Substitutions in a minibinder against UDP-glucose 4-epimerase

A loop phenylalanine, following a run of three glycines, was the most distinctive residue of this site on UDP-glucose 4-epimerase from Pseudomonadota. The binder was an 81-residue miniprotein. All structures here were modeled, and every effect on binding was computed rather than measured.

Target sequence: MPTDRVIATPEAVALLDRLAAKHGPLMLHLSGGCCDGSAPLCLPLGEFRLGGRDLCLGTVAGAPFCMSDDTFQWWRNTQVILDVIQARGGGFSLEAPDGVRFTARARLFTDDELAGLSDPRPAEHL

Starting binder: QEYKEIYVSKNPDADEELKEALEELRKEKDEEEVIRKVYEKFKDYSDEEIERQFRGIIFYDEDGNSVMYSAVELRRKGEEQ

Here is the predicted structure of the unmutated complex.
């Protein structure tokens, strides 16, 4: 079975579903997080123009999860677990007015999982 | 710094008169000038008021790299200029 590079908690799925109902199709972009607890941005699909260096790691609740190839070097061996935490809003991300924030939890893949991973696909044309 | 393009993330609930001002920002490609214009227009707004108008701006360079600032960050940067 292929291993997913990105998965989401039930709380993150529920938040994505609610935001999608409100804003239409969504995407997530992790723009420079190197560590567990990094904050991906949730944006309307198409608002953030993806470039030739952006990679799509997969989808969560119908939303593509993307990052630059530079950021991916950190996440190459690490599963992204999209979660939700209580945080003060006020940022660019769609969830911020709700007083919450998406966060990227990091879990190292096992050796068996690493053997089953595919390379992420270029995201430029999403 | 000059950029290839900017994107202004306007809210649907933004005041109609401010939507035009926000759209005019798309004509400006100099980051410092965009920051100055945001500060001049919104310096007297609370954080909640400015966020009701727009969420932020994405600046794109010629290589496809981007820099993103929230509306509150843009105003703070303008105050620092």
């Amino acid at each position: 079975m292929p291993t997913d590079r990105v998965i989401a908690t039930p709380e993150a799925v529920a938040l994505l579903d609610r935001l999608a109902a409100k804003h239409g199709p969504l995407m997530l972009h992790l723009s420079g997080g190197c560590c567990d607890g990094s904050a991906p941005l949730c944006l309307p699909l198409g608002e953030f123009r993806l470039g030739g260096r952006d990679l799509c790691l997969g989808t969560v609740a119908g939303a593509p999860f993307c990052m630059s190839d530079d950021t991916f070097q950190w996440w190459r061996n690490t599963q992204v677990i999209l979660d939700v935490i209580q945080a003060r809003g006020g940022g660019f991300s769609l969830e911020a007015p709700d007083g919450v924030r998406f966060t990227a939890r990091a879990r190292l893949f096992t050796d068996d999982e690493l053997a089953g991973l595919s390379d992420p696909r270029p995201a430029e044309h999403l | 710094q000059e950029y290839k393009e900017i994107y202004v993330s306007k809210n649907p609930d933004a005041d109609e008169e401010l939507k035009e001002a926000l759209e005019e920002l798309r004509k400006e490609k100099d980051e410092e000038e965009v920051i100055r214009k945001v500060y001049e227009k919104f310096k007297d707004y609370s954080d909640e008021e400015i966020e009701r108008q727009f969420r932020g701006i994405i600046f794109y360079d010629e290589d496809g790299n981007s820099v993103m600032y929230s509306a509150v960050e843009l105003r703070r940067k303008g105050e620092e200029q």

That phenylalanine, the target's F92, joined L41, F48 and L94 in a nonpolar patch, with the charged E47 and R49 alongside. The binder faced them mainly with three strands. Each design was made from the best design so far and compared with it.

The first design combined D15E in a binder loop with I50L in the third helix. Neither original residue had steady contact with the target. In silico, the pair left predicted affinity about the same. The replacements made no steady contact either, as might be expected of conservative changes away from the interface, and were not kept.

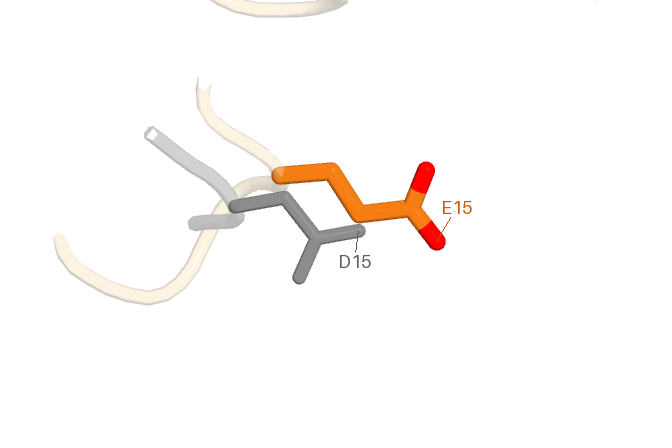
D15E, with no target residue near enough to draw; close-ups show the old side chain in gray, the new one in orange and target residues in blue. These views use one predicted model apiece and draw its polar contacts as dashes; the text goes by what most predictions agree on, which may be fewer bonds.

I57R replaced a second-strand isoleucine that only grazed the target's F92. The variant showed poorer predicted binding and was dropped. It could not be placed on the target with confidence, so its contacts were unknown. A long, charged side chain may have suited the aromatic neighbor or the binder's own strand less well.

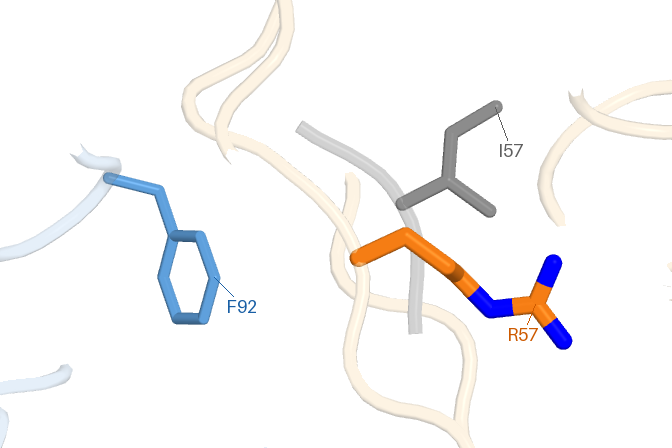
I57R near the target's F92.

S9A changed a first-strand serine that hydrogen-bonded to the target's E47 and lay against F92. The predicted strength of binding grew, and this became the best design so far. Alanine gave up the hydrogen bond but still touched F92. A methyl group probably suited the ring better than a hydroxyl, which is costly to bury.

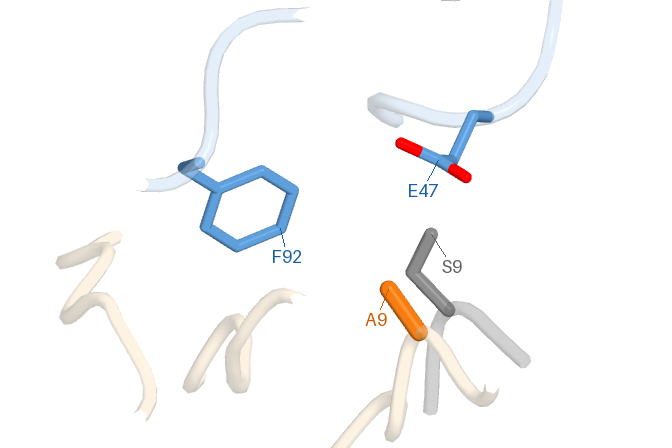
S9A with the target's E47 and F92.

Next came E32D, E51F and M68I together. E32, in the second helix, had no steady target contact. E51, in the third helix, touched the target's G90 and hydrogen-bonded to the backbone of G91, while M68, on the third strand, rested against the target's L41, F48 and F92. The set was predicted to strengthen the interaction and was carried forward. D32 stayed off the interface, F51 lay on G90 and G91, and I68 kept F48 and F92 but lost L41. A flat ring may fit well over glycines, and isoleucine favors strands, but no single substitution could be credited.

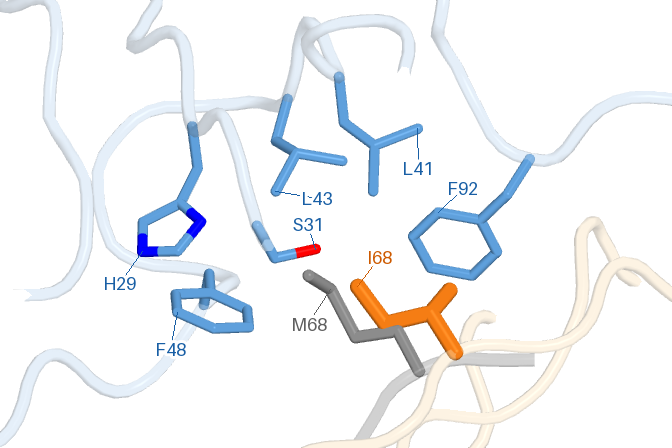
M68I among the target's H29, S31, L41, L43, F48 and F92.

N11W and E28I altered two binder loop residues, neither in steady contact with the target. In the modeled complex the pair was affinity-enhancing, and both were kept. W11 reached the target's P97, and the binder's F51 gained A96 and P97, while I28 made no steady contact. Aromatic rings pack well against proline, making tryptophan the likelier contributor, although it was not tested alone.

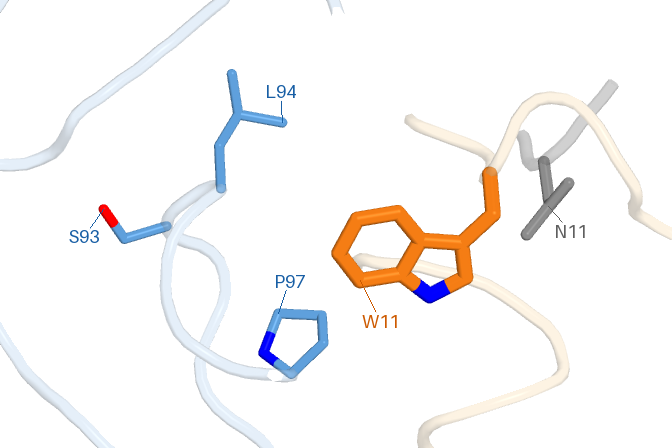
N11W with the target's S93, L94 and P97.

Another design combined E5R, Y60D and S66D, one on each strand. E5 had formed a salt bridge with the target's R49, Y60 had lain against R49 and hydrogen-bonded to its backbone, and S66 had touched F48. Predicted engagement of the target waned sharply, and the design was discarded. No reliable pose emerged. Facing arginine with arginine, removing the tyrosine ring and putting a charge beside F48 could each have contributed.

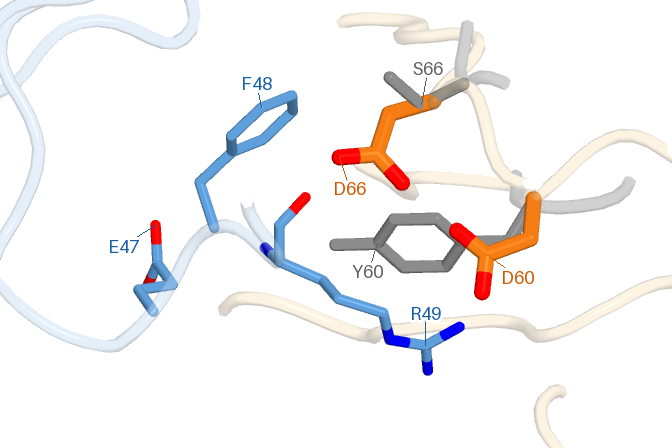
S66D and Y60D laid onto the earlier design's pose, with the target's E47, F48 and R49.

I58M and Y60F both fell on the second strand, where I58 touched the target's F48 and F92 and Y60 held R49 by packing and a backbone hydrogen bond. In silico, the pair lowered predicted affinity greatly and was not kept. M58 retained its neighbors and added E47, and the binder's W11 gained L94. F60 still lay against R49 but had no hydroxyl for the hydrogen bond. That loss, or methionine's greater flexibility, may have outweighed the added contacts.

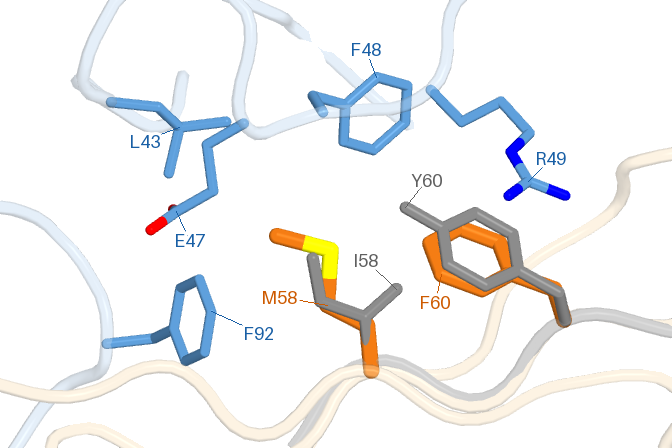
I58M and Y60F with the target's L43, E47, F48, R49 and F92.

R55F was paired with V72T. On the second strand, R55 formed a salt bridge with the target's E47, hydrogen-bonded to the backbone of F92 and leaned on F92 and L94. V72, in the fourth helix, touched G90. The variant showed far poorer predicted binding and was set aside. Its position on the target was uncertain. Phenylalanine could supply neither of arginine's polar bonds, a plausible cause, though threonine's part could not be separated.

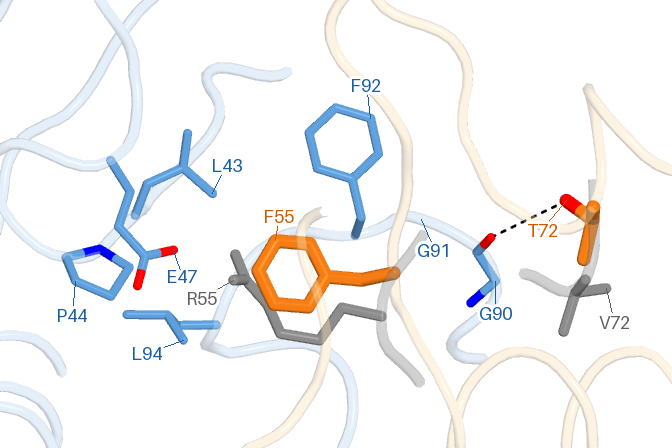
R55F and V72T with the target's L43, P44, E47, G90, G91, F92 and L94.

K41L and F51G were tried together. The binder's K41, in the second helix, had no steady target contact, whereas F51 covered the target's G90, A96 and P97. The computed strength of binding grew, giving a new best design so far. Neither replacement touched the target steadily, but W11 gained L94. Removing the ring may have let tryptophan settle, or leucine may have stabilized its helix; the contacts did not decide the matter.

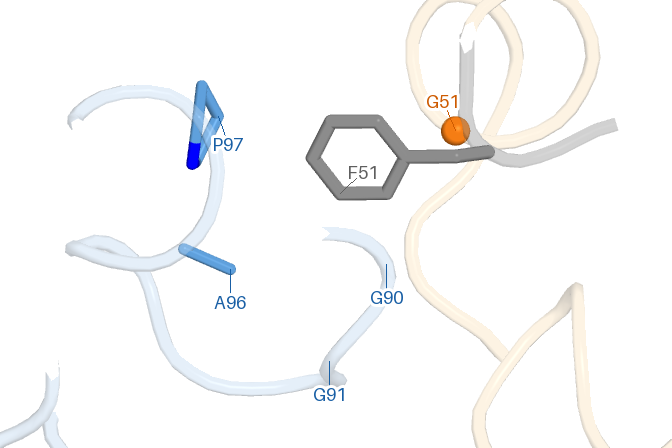
F51G with the target's G90, G91, A96 and P97.

The next design made K10Y on the first strand, R26K in the first helix and G51F in the third. None of the old residues had steady target contact. Together they were predicted to strengthen the interaction, and all were carried forward. Y10 and K26 stayed off the interface. The restored F51 now lay on the target's G89 and G90, V72 gained a backbone-to-backbone hydrogen bond with G90, and R55 lost L94. Since both removing and restoring the ring had accompanied gains, its value perhaps depended on its placement, or the accompanying substitutions mattered more.

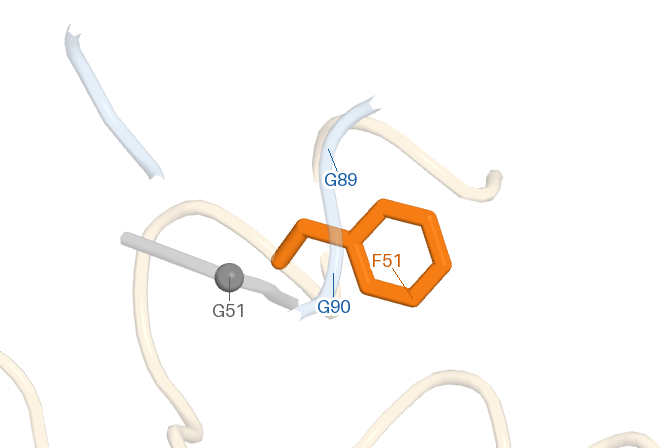
G51F with the target's G89 and G90.

F51E and Y60F changed the binder's ring on the target's G89 and G90 and its tyrosine bonded to the backbone of R49. In the modeled complex the pair was strongly affinity-reducing, and it was rejected. E51 touched only G90, F60 packed without the hydrogen bond, and V72 lost both its bond and its packing with G90. Loosening two separate parts of the interface probably accounted for the drop.

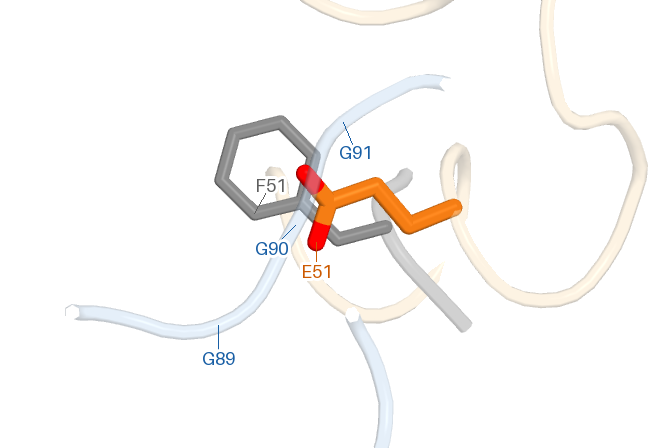
F51E with the target's G89, G90 and G91.

W11N was combined with I50L. The binder's W11 rested on the target's L94 and P97, while I50 had no steady contact. Predicted engagement waned greatly, and neither was kept. N11 and L50 made no steady contact, and V72 came away from G90, although R55 regained L94. I50L had been in the earlier neutral pair, so losing tryptophan's broad nonpolar surface was the likelier cause.

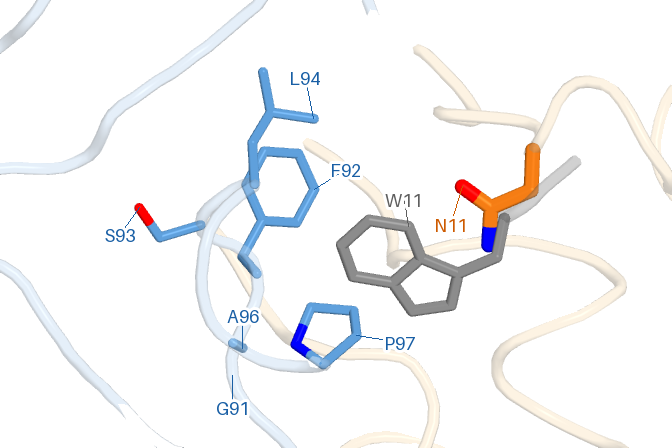
W11N with the target's G91, F92, S93, L94, A96 and P97.

R55D, I57L and S66E followed. R55 paired with the target's E47 and held F92 by packing and a backbone hydrogen bond, I57 brushed F92, and S66 touched F48. In silico, predicted affinity fell steeply, and the set was dropped. The model gave no trustworthy pose. Aspartate would be expected to repel E47, and glutamate to sit poorly against F48, but their shares could not be assigned.

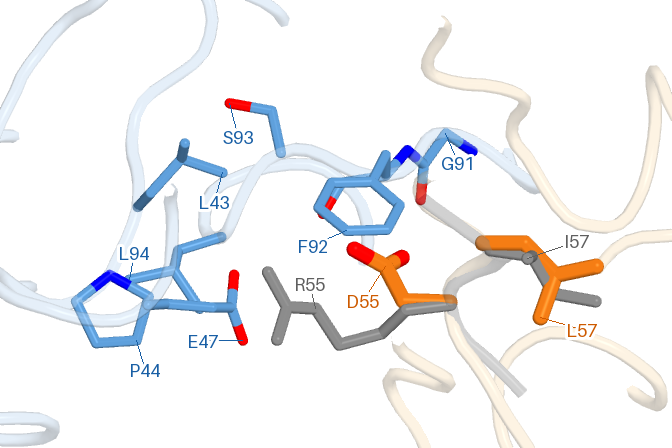
R55D and I57L laid onto the earlier design's pose, with the target's L43, P44, E47, G91, F92, S93 and L94.

S70D replaced a third-strand serine nestled against the target's G91 and F92. The variant showed poorer predicted binding and was not kept. D70 touched G90 and F92, while F51 lost its packing on G90 and V72 lost its hydrogen bond there. A larger, charged group with no positive partner probably disturbed the close fit to the glycine loop.

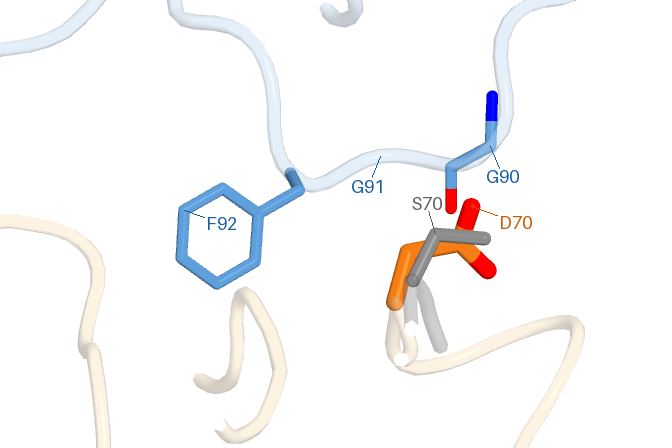
S70D with the target's G90, G91 and F92.

Y60F was then made alone, removing the hydroxyl from the tyrosine that packed against the target's R49 and bonded to its backbone. The predicted strength of binding shrank, so tyrosine stayed. F60 kept the packing but not the hydrogen bond, and V72's bond to G90 also disappeared. The hydroxyl therefore appeared to matter in itself. The drop was smaller than in either pair containing Y60F, hinting that I58M and F51E had carried costs too.

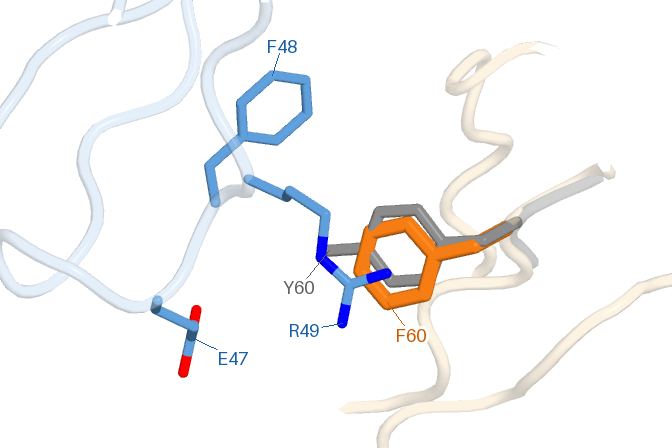
Y60F with the target's E47, F48 and R49.

E5K was paired with V72E. The binder's E5 formed the salt bridge with the target's R49, and V72 packed and bonded through its backbone to G90. The pair was predicted to weaken the interaction and was dropped. K5 had no steady contact, whereas E72 preserved both interactions with G90, the backbone bond needing no particular side chain. This pointed to the charge reversal near R49, without proving it.

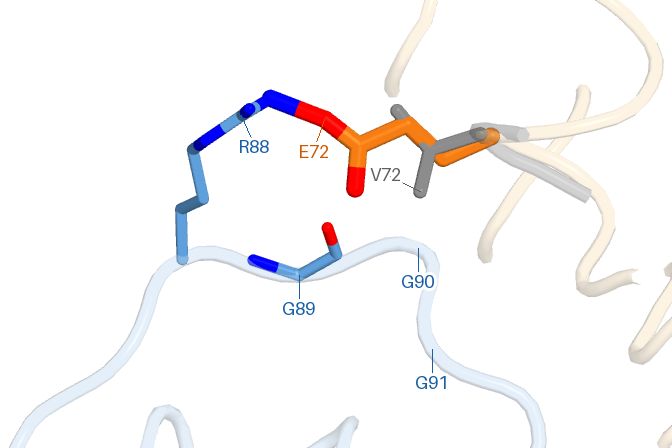
V72E with the target's R88, G89, G90 and G91.

The best design overall came from the K10Y, R26K and G51F step. Relative to the start it carried S9A, K10Y, N11W, R26K, E28I, E32D, K41L, E51F and M68I. Its predicted binding was far better, and its interface was modeled with confidence.

Final binder: QEYKEIYVAYWPDADEELKEALEELKKIKDEDEVIRKVYELFKDYSDEEIFRQFRGIIFYDEDGNSVIYSAVELRRKGEEQ

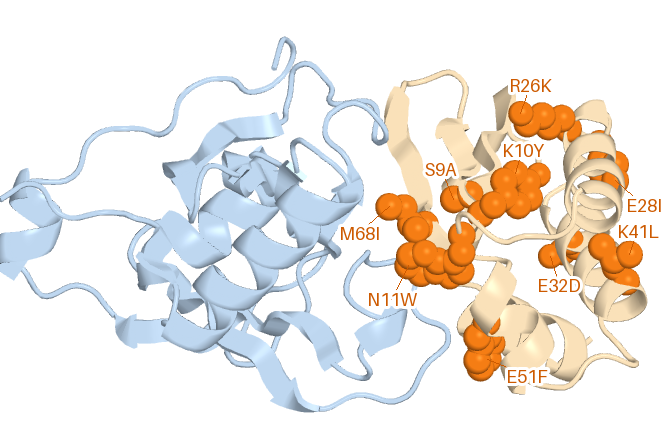
The final complex, with the target in pale blue, the binder in pale orange and side chains that differ from the start as orange spheres.

The predictions favored nonpolar cover for the target's F92 from the binder's A9, I58 and I68, with I68 also reaching the target's L41 and F48, and tryptophan at binder position 11 over L94 and P97. They favored matched polar partners alongside: the binder's R55 and Y7 for the target's E47, R55 also for the backbone of F92, and E5 and the hydroxyl-bearing Y60 for R49. The target's glycine loop was met by a small S70, backbone hydrogen bonds from A71 and V72, and F51, although that ring was not always needed.

The predictions argued against arginine at binder position 57, aspartate at 70 and loss of the hydroxyl at 60, each tested alone. With less certainty, they also disfavored a positive charge at 5, an acid at 66, and giving up R55 or W11.